# Side-chain changes in a minibinder against a DUF1990 domain-containing protein

The binder covers a mostly helical surface of a DUF1990 domain-containing protein, where nonpolar side chains lie alongside arginines and a few neutral polar groups. All structures and binding outcomes here come from computer prediction, and none from experiment.

Target sequence: MSPKDSRLDYPYLGLTRPAALKPPAAVVWPKGFGHVDKTTSVGNGQAAFDALAEGIMTWEIQRRSGLAVKAPARAAVGARITSGFGVGSLRLPVPCEVVWAMESQLVDGPDNAQIQLAGFGYGTLPGHPALGEEAFIAMMLPDGAVQFRLLAFSKPSGLIYALGAPVTRLTQAGVTRSYQQAARTLTGGF

Starting binder sequence: IYAKIIALLLKYPKNPKYKKPVNQLYAALDSITDQLEADAIDFDQLMEKVSAAVTEFEEKVEKADQ

This is the structural model for those sequences.
């Protein structure tokens, strides 16, 4: 019997970490789950990368997307975040736990290109409207281009199934766009 | 806006008279999502289009409730 605090409720724990080191075409996603692999350019140079990475690790992507965040100061393995998803008087708790975190380091990226990378992945806890894992990644390419990459695999859990696939699809697309815009605001001074 | 969608969709499983309005709302939402993913609309346009789709859905449900 596992304690409540150690229970992550989805299979394929940590899958987004190896996926972050692969080009999109090389990522193998679990059957039965939807997935997101979106990369957007958000700036150039070390200062832009540092700003994006710091914002990612301190939950600024979520806050700048309009989510109410209850979490420790930084994303670290074991850190739990609960976000308030919704508008007006209806907010759904979105509990997650960080399953991997990577502070800024050089890694071998796609096609053996060396890139600077920082980020984290978190997975769902009981009470989350979906089942899965999501990762927020800052990358700086050899030419200095700074990119924000969002990786996720998920499927609807429990009550959210009643909303219907078009509603959940729209929600995911809108949230993805909000995260991308938040990333741009982190780097917009550079 | 999600609160309105949730409240209205909870009526659908219990009454087939809302089946057509729900299907029309779903088609509109899928079309809006397709436009967003194709970068044909921005986030403000997304919110406008979703609001319009929900308003139209509410009107159709109200007519069905007469």
């Amino acid at each position: 019997m596992s304690p409540k605090d150690s229970r992550l409720d989805y299979p394929y724990l940590g899958l987004t970490r190896p996926a972050a080191l692969k080009p999109p075409a090389a990522v193998v996603w679990p059957k039965g789950f939807g997935h997101v692999d979106k990369t957007t350019s958000v700036g150039n140079g070390q200062a832009a990368f540092d700003a994006l990475a710091e914002g990612i690790m301190t939950w600024e992507i979520q806050r700048r997307s309009g989510l109410a965040v209850k979490a420790p100061a930084r994303a670290a393995v074991g850190a739990r975040i609960t976000s308030g998803f919704g508008v007006g008087s209806l907010r759904l708790p979105v509990p997650c736990e960080v399953v991997w975190a990577m502070e800024s380091q050089l890694v071998d990226g796609p096609d053996n290109a060396q890139i600077q990378l920082a980020g984290f992945g978190y997975g769902t806890l009981p009470g989350h409207p979906a089942l899965g894992e999501e990762a927020f990644i800052a990358m700086m390419l050899p030419d200095g281009a700074v990119q924000f990459r969002l990786l996720a695999f998920s499927k609807p859990s429990g009550l959210i199934y009643a909303l219907g696939a078009p509603v959940t699809r729209l929600t995911q697309a809108g949230v993805t766009r909000s995260y991308q815009q938040a990333a741009r605001t982190l780097t917009g001074g550079f | 806006i999600y609160a309105k969608i949730i409240a209205l969709l909870l009526k659908y499983p219990k009454n087939p008279k809302y089946k057509k309005p729900v299907n029309q709302l779903y088609a509109a939402l899928d079309s809006i999502t397709d436009q967003l993913e194709a970068d044909a609309i921005d986030f403000d346009q997304l919110m406008e289009k979703v609001s319009a789709a929900v308003t139209e859905f509410e009107e159709k449900v109200e007519k069905a409730d007469q």

The binder has three helices and 66 residues, so higher residue numbers belong to the target. Each candidate is made from and compared with the working design, the best so far.

## L29V/I41Q

By the model's reckoning, L29V/I41Q binds about as well as the starting design, which is retained. In helix 2, Val29 keeps leucine's contact with target Leu170 and trades Val167 for Pro166, so a smaller nonpolar group seems adequate. Loop residue 41 only grazes Arg177 in either form.

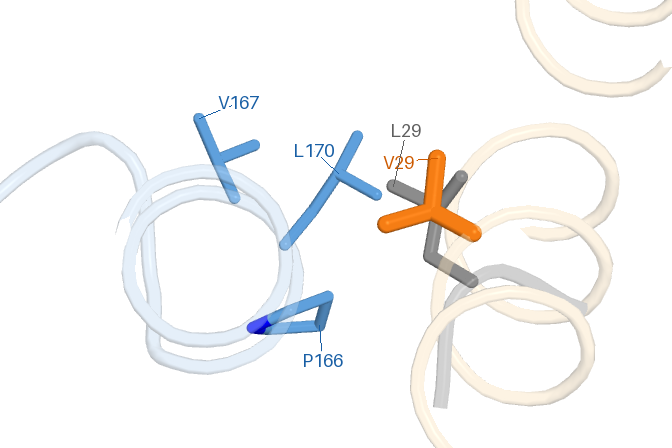
L29V near target Pro166, Val167 and Leu170, with the old side chain gray, the new one orange and target residues blue. Throughout, dashed lines are the polar contacts of just the one model drawn; the text follows the consensus of the predictions, so the two can differ.

## F43V/L46Y

With F43V/L46Y, the binder is predicted to bind much as before, and neither change is kept. In helix 3, Val43 still rests against target Arg177. Tyr46 packs against Leu170 and Gly174, which leucine hardly reaches, and hydrogen-bonds to the Leu170 backbone, without evident net benefit.

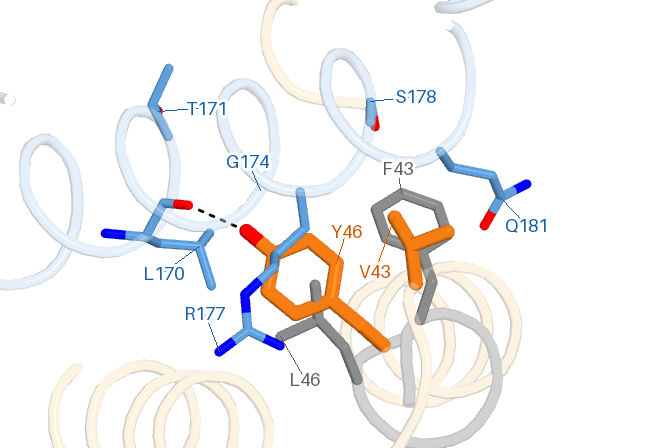
F43V/L46Y near target Leu170, Gly174 and Arg177.

## L9I/D30E

The computed outcome of L9I/D30E is no real change in binding, so the working design stands. Ile9 in helix 1 keeps target Leu163 but loses Val167. Glu30 preserves the Pro166 contact and the Arg169 salt bridge, suggesting that either acid serves here.

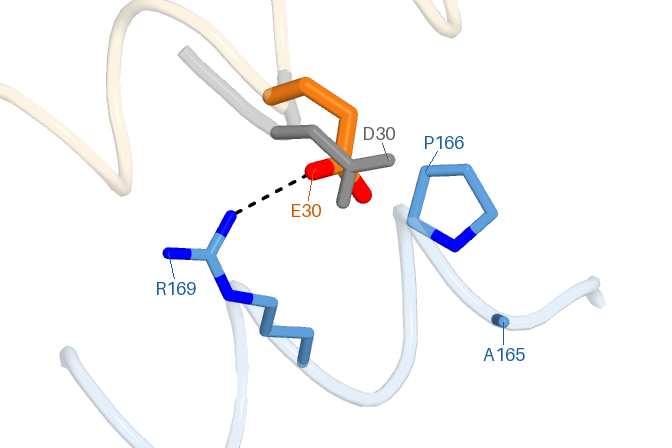
D30E beside target Pro166 and Arg169.

## L36R/F43S

Modelled with the target, L36R/F43S appears to bind more weakly and is set aside. Leu36 originally lies against target Ala173 and Arg177, and Phe43 against Arg177. The candidate cannot be placed reliably, so lost packing and repulsion between arginines are only possible explanations.

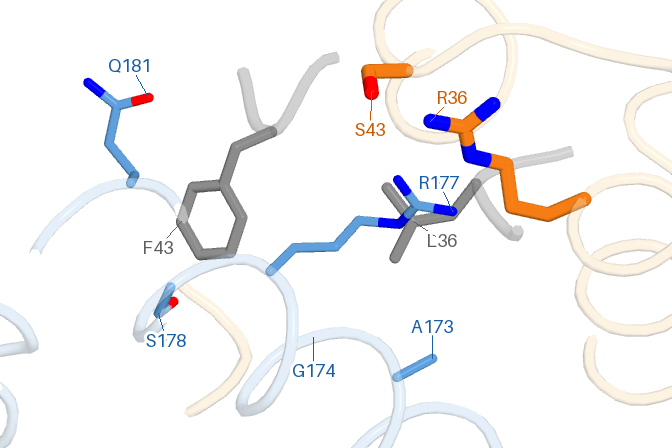
L36R/F43S with target Ala173 and Arg177.

## P13Y/V50T

Carrying P13Y/V50T, the binder is expected to bind more strongly, and it becomes the working design. Loop residue Pro13 has no stable target contact, whereas Tyr13 lies against Ala162 and Leu163. Thr50 in helix 3 largely gives up valine's contact with Leu170. The added aromatic packing is the likelier cause, although the changes are not tested separately.

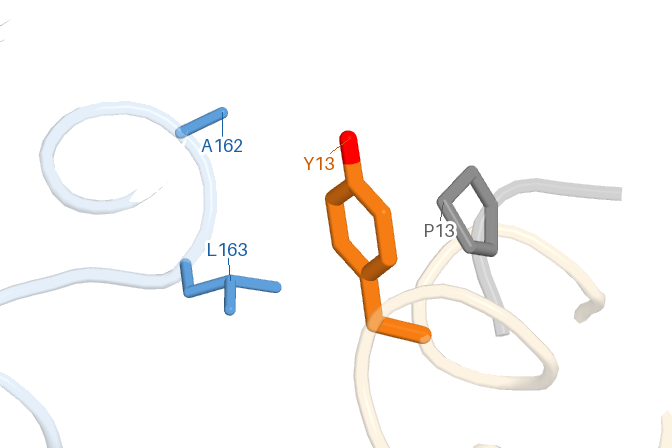
P13Y near target Ala162 and Leu163, with the old binder superimposed on the new pose.

## Y26E/L29F

For Y26E/L29F, the prediction is weakened binding, and the pair is dropped. In helix 2, Glu26 still touches target Pro166 but lacks tyrosine's hydrogen bond to the Leu163 backbone. Phe29 adds Val167, while binder Tyr2 and Thr33 lose Leu170, perhaps because the larger ring crowds them.

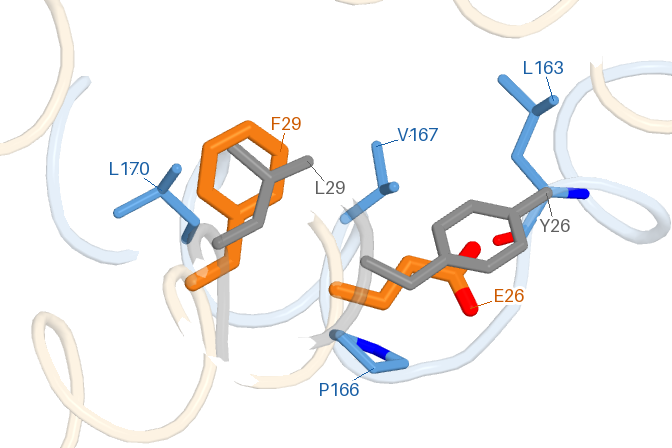
Y26E/L29F among target Leu163, Pro166, Val167 and Leu170.

## E37Q/F43N

The model rates E37Q/F43N about level with the working design, which stays. Gln37 replaces a salt bridge to target Arg169 with a hydrogen bond, and Asn43 exchanges packing against Arg177 for a hydrogen bond to Gln181. The new polar contacts may offset those lost.

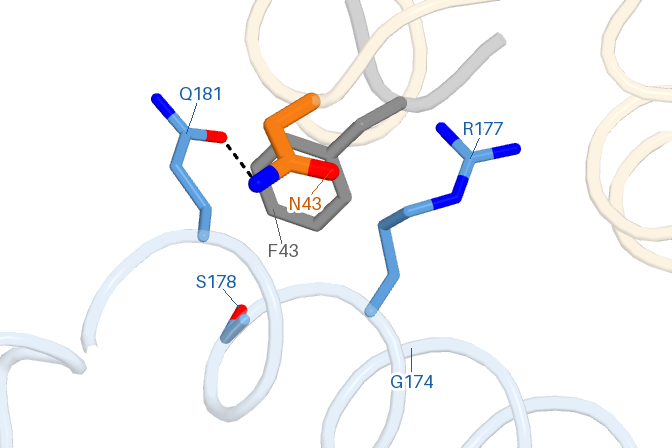
F43N near target Arg177 and Gln181.

## I32A/D42K

With I32A/D42K, the binder is predicted to bind less readily, and the changes are discarded. Ile32 in helix 2 touches target Leu170, which alanine no longer does, and Tyr2 and Thr33 lose that contact too. Poorer burial of Leu170 is a plausible cause, though the charge reversal at loop position 42 could matter without direct contact.

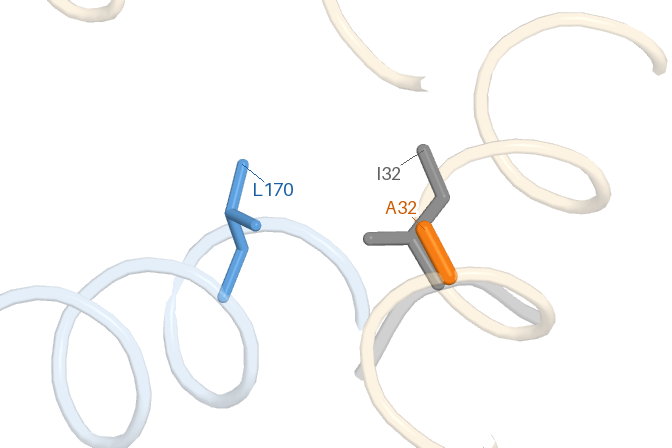
I32A beside target Leu170.

## Y26F/L29Y

The computed outcome of Y26F/L29Y is a large loss of binding, leaving the working design in place. No dependable arrangement of the complex emerges. Phe26 lacks the hydroxyl that presumably bonds to the target Leu163 backbone, and Tyr29 brings bulk and polarity to a position facing Pro166 and Leu170; either could contribute.

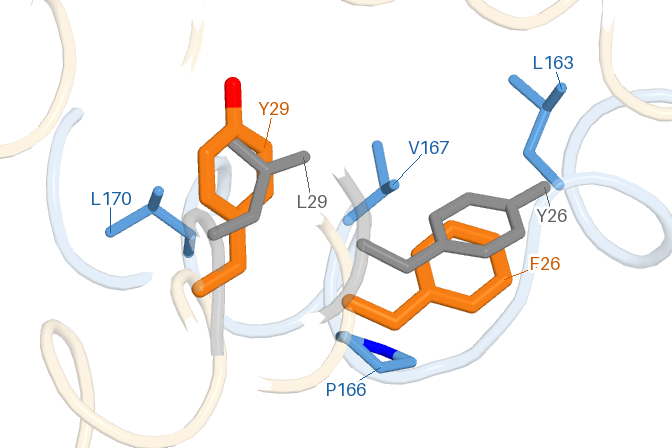
Y26F/L29Y with target Leu163, Pro166 and Leu170.

## D30G/S51R

In the modelled complex, D30G/S51R seems a weaker binder and is not kept. Gly30 loses the salt bridge to target Arg169 and most contact with Pro166, and glycine may also loosen helix 2. Position 51 makes no lasting target contact as serine or arginine.

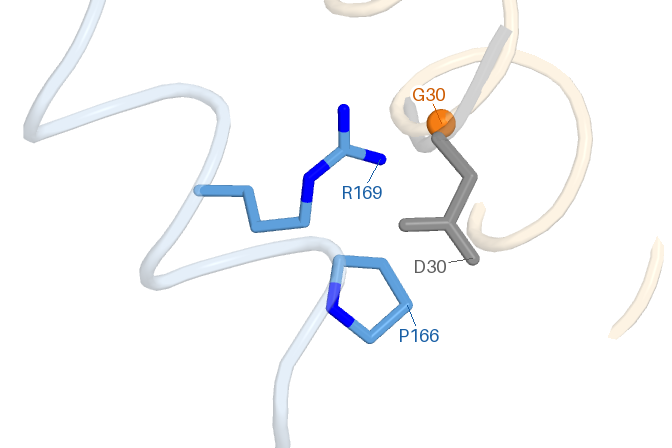
D30G beside target Pro166 and Arg169.

## Y13I/D30Y

Carrying Y13I/D30Y, the binder is expected to be weaker than the working design, which remains. Ile13 only brushes target Leu163, where tyrosine covers it and Ala162. Tyr30 keeps Pro166 but cannot form the Arg169 salt bridge. Both losses may count.

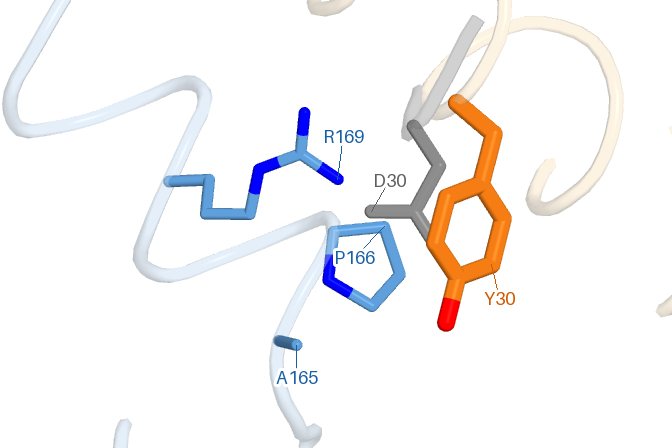
D30Y beside target Pro166 and Arg169.

## Y13L/E37G

For Y13L/E37G, predicted binding is reduced, and the candidate is set aside. Leu13 makes only glancing contact with target Ala162 and Leu163, again suggesting that an aliphatic group lacks tyrosine's reach. Gly37 also forfeits a salt bridge to Arg169, so the cause is ambiguous.

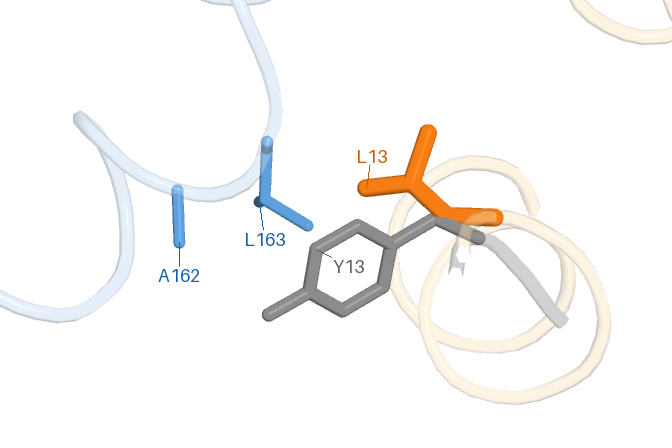
Y13L near target Ala162 and Leu163.

## D39E/D42I

By the model's estimate, D39E/D42I is a far weaker binder, and it is discarded. In the working design, Asp39 forms a salt bridge with target Arg177, while Asp42 has no regular partner on the target. The candidate's placement is too uncertain for contacts to explain the result, though an altered loop shape is one possibility.

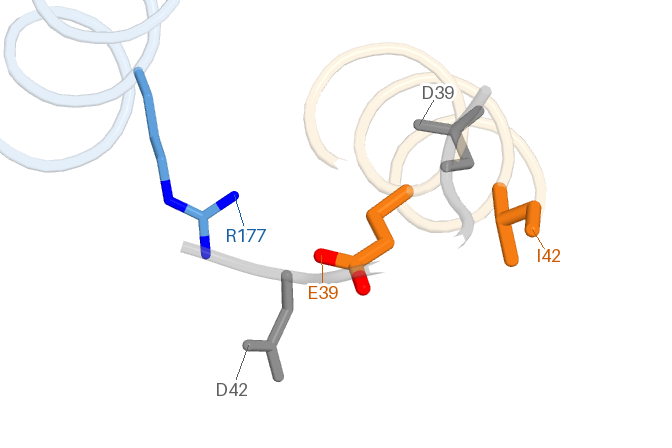
D39E/D42I with target Arg177.

## Y26Q/L36E

With Y26Q/L36E, the binder is computed to bind less readily, so neither change is carried forward. Gln26 keeps the Pro166 contact and the hydrogen bond to the target Leu163 backbone. Glu36 gains a salt bridge to Arg177 but loses leucine's backbone hydrogen bond and its packing against Ala173 and Arg177. Charge pairing apparently does not make up for the nonpolar surface removed.

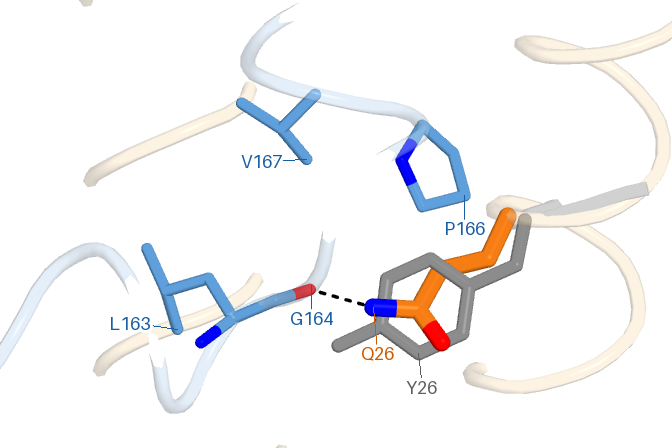
Y26Q near target Leu163 and Pro166.

## F43H/L46F

The predicted outcome of F43H/L46F is a gain in binding, making it the working design. His43 retains packing against target Arg177 and adds hydrogen bonds to Ser178, Gln181 and the Gly174 backbone. Phe46 settles onto Leu170 and Gly174, which leucine only skims. Glycine's lack of a side chain plausibly leaves room for a ring, while histidine suits the adjoining polar patch.

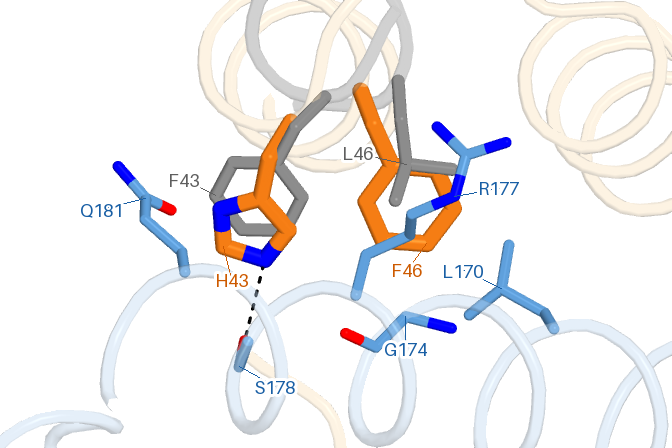
F43H/L46F along target Leu170, Gly174, Arg177, Ser178 and Gln181.

## L9F/L29Q

Modelled with the target, L9F/L29Q appears to be a weaker binder and is dropped. Phe9 adds target Val167 to its Leu163 contact, and Gln29 touches Pro166 and Val167 as well as Leu170. The cost of burying a polar amide among nonpolar residues may outweigh the extra contact.

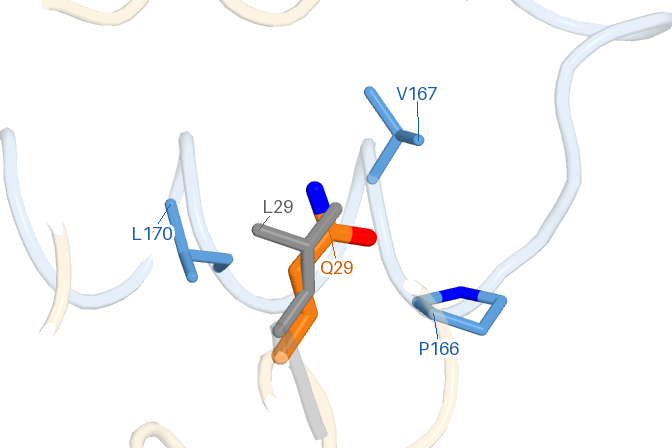
L29Q among target Pro166, Val167 and Leu170.

## H43N/A64V

Carrying H43N/A64V, the binder is expected to bind about as well as the working design, which is retained. Of histidine's contacts, Asn43 keeps only the hydrogen bond to target Gln181, and position 64 stays out of the interface. This hints that Phe46 matters more than the full His43 network.

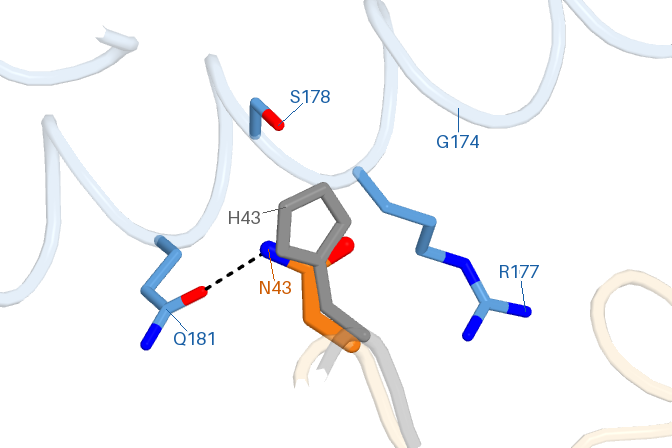
H43N near target Gly174, Arg177, Ser178 and Gln181.

## P13Y/F43H/L46F/V50T

The best design overall carries P13Y/F43H/L46F/V50T and is predicted to bind far better than the start, with a confidently modelled interface.

Final sequence: IYAKIIALLLKYYKNPKYKKPVNQLYAALDSITDQLEADAIDHDQFMEKTSAAVTEFEEKVEKADQ

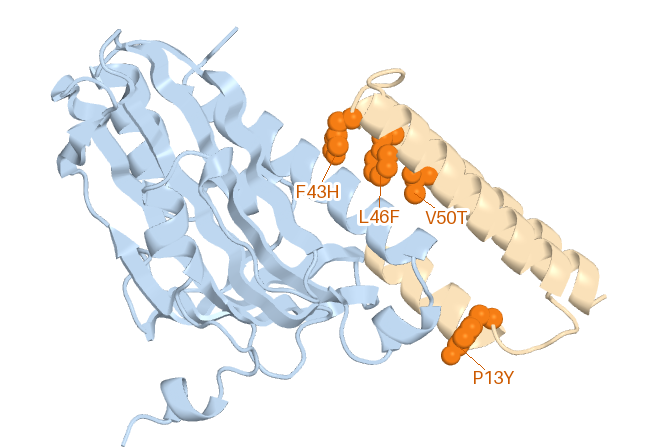
The final complex, with the target pale blue, the binder pale orange and side chains that differ from the start as orange spheres.

## What the target wants from a binder

The predictions favor broad coverage of the target's nonpolar stretch from Ala162 to Gly174. On the binder, that means tyrosines at 13 and 26, aliphatic side chains at 29, 32 and 36, and phenylalanine at 46. They also favor acids at 30, 34 and 37 around target Arg169, although glutamine is tolerated at 37, and aspartate at 39 facing Arg177. Position 43 is permissive, with histidine and asparagine both reaching Gln181.

Because the changes come in pairs, single-position preferences remain inferences. With that limit, the predictions argue against aromatic or polar groups at 29, alanine at 32, charge at 36, glycine in place of the helix 2 acids, and replacing Tyr13, Tyr26 or the loop aspartates at 39 and 42.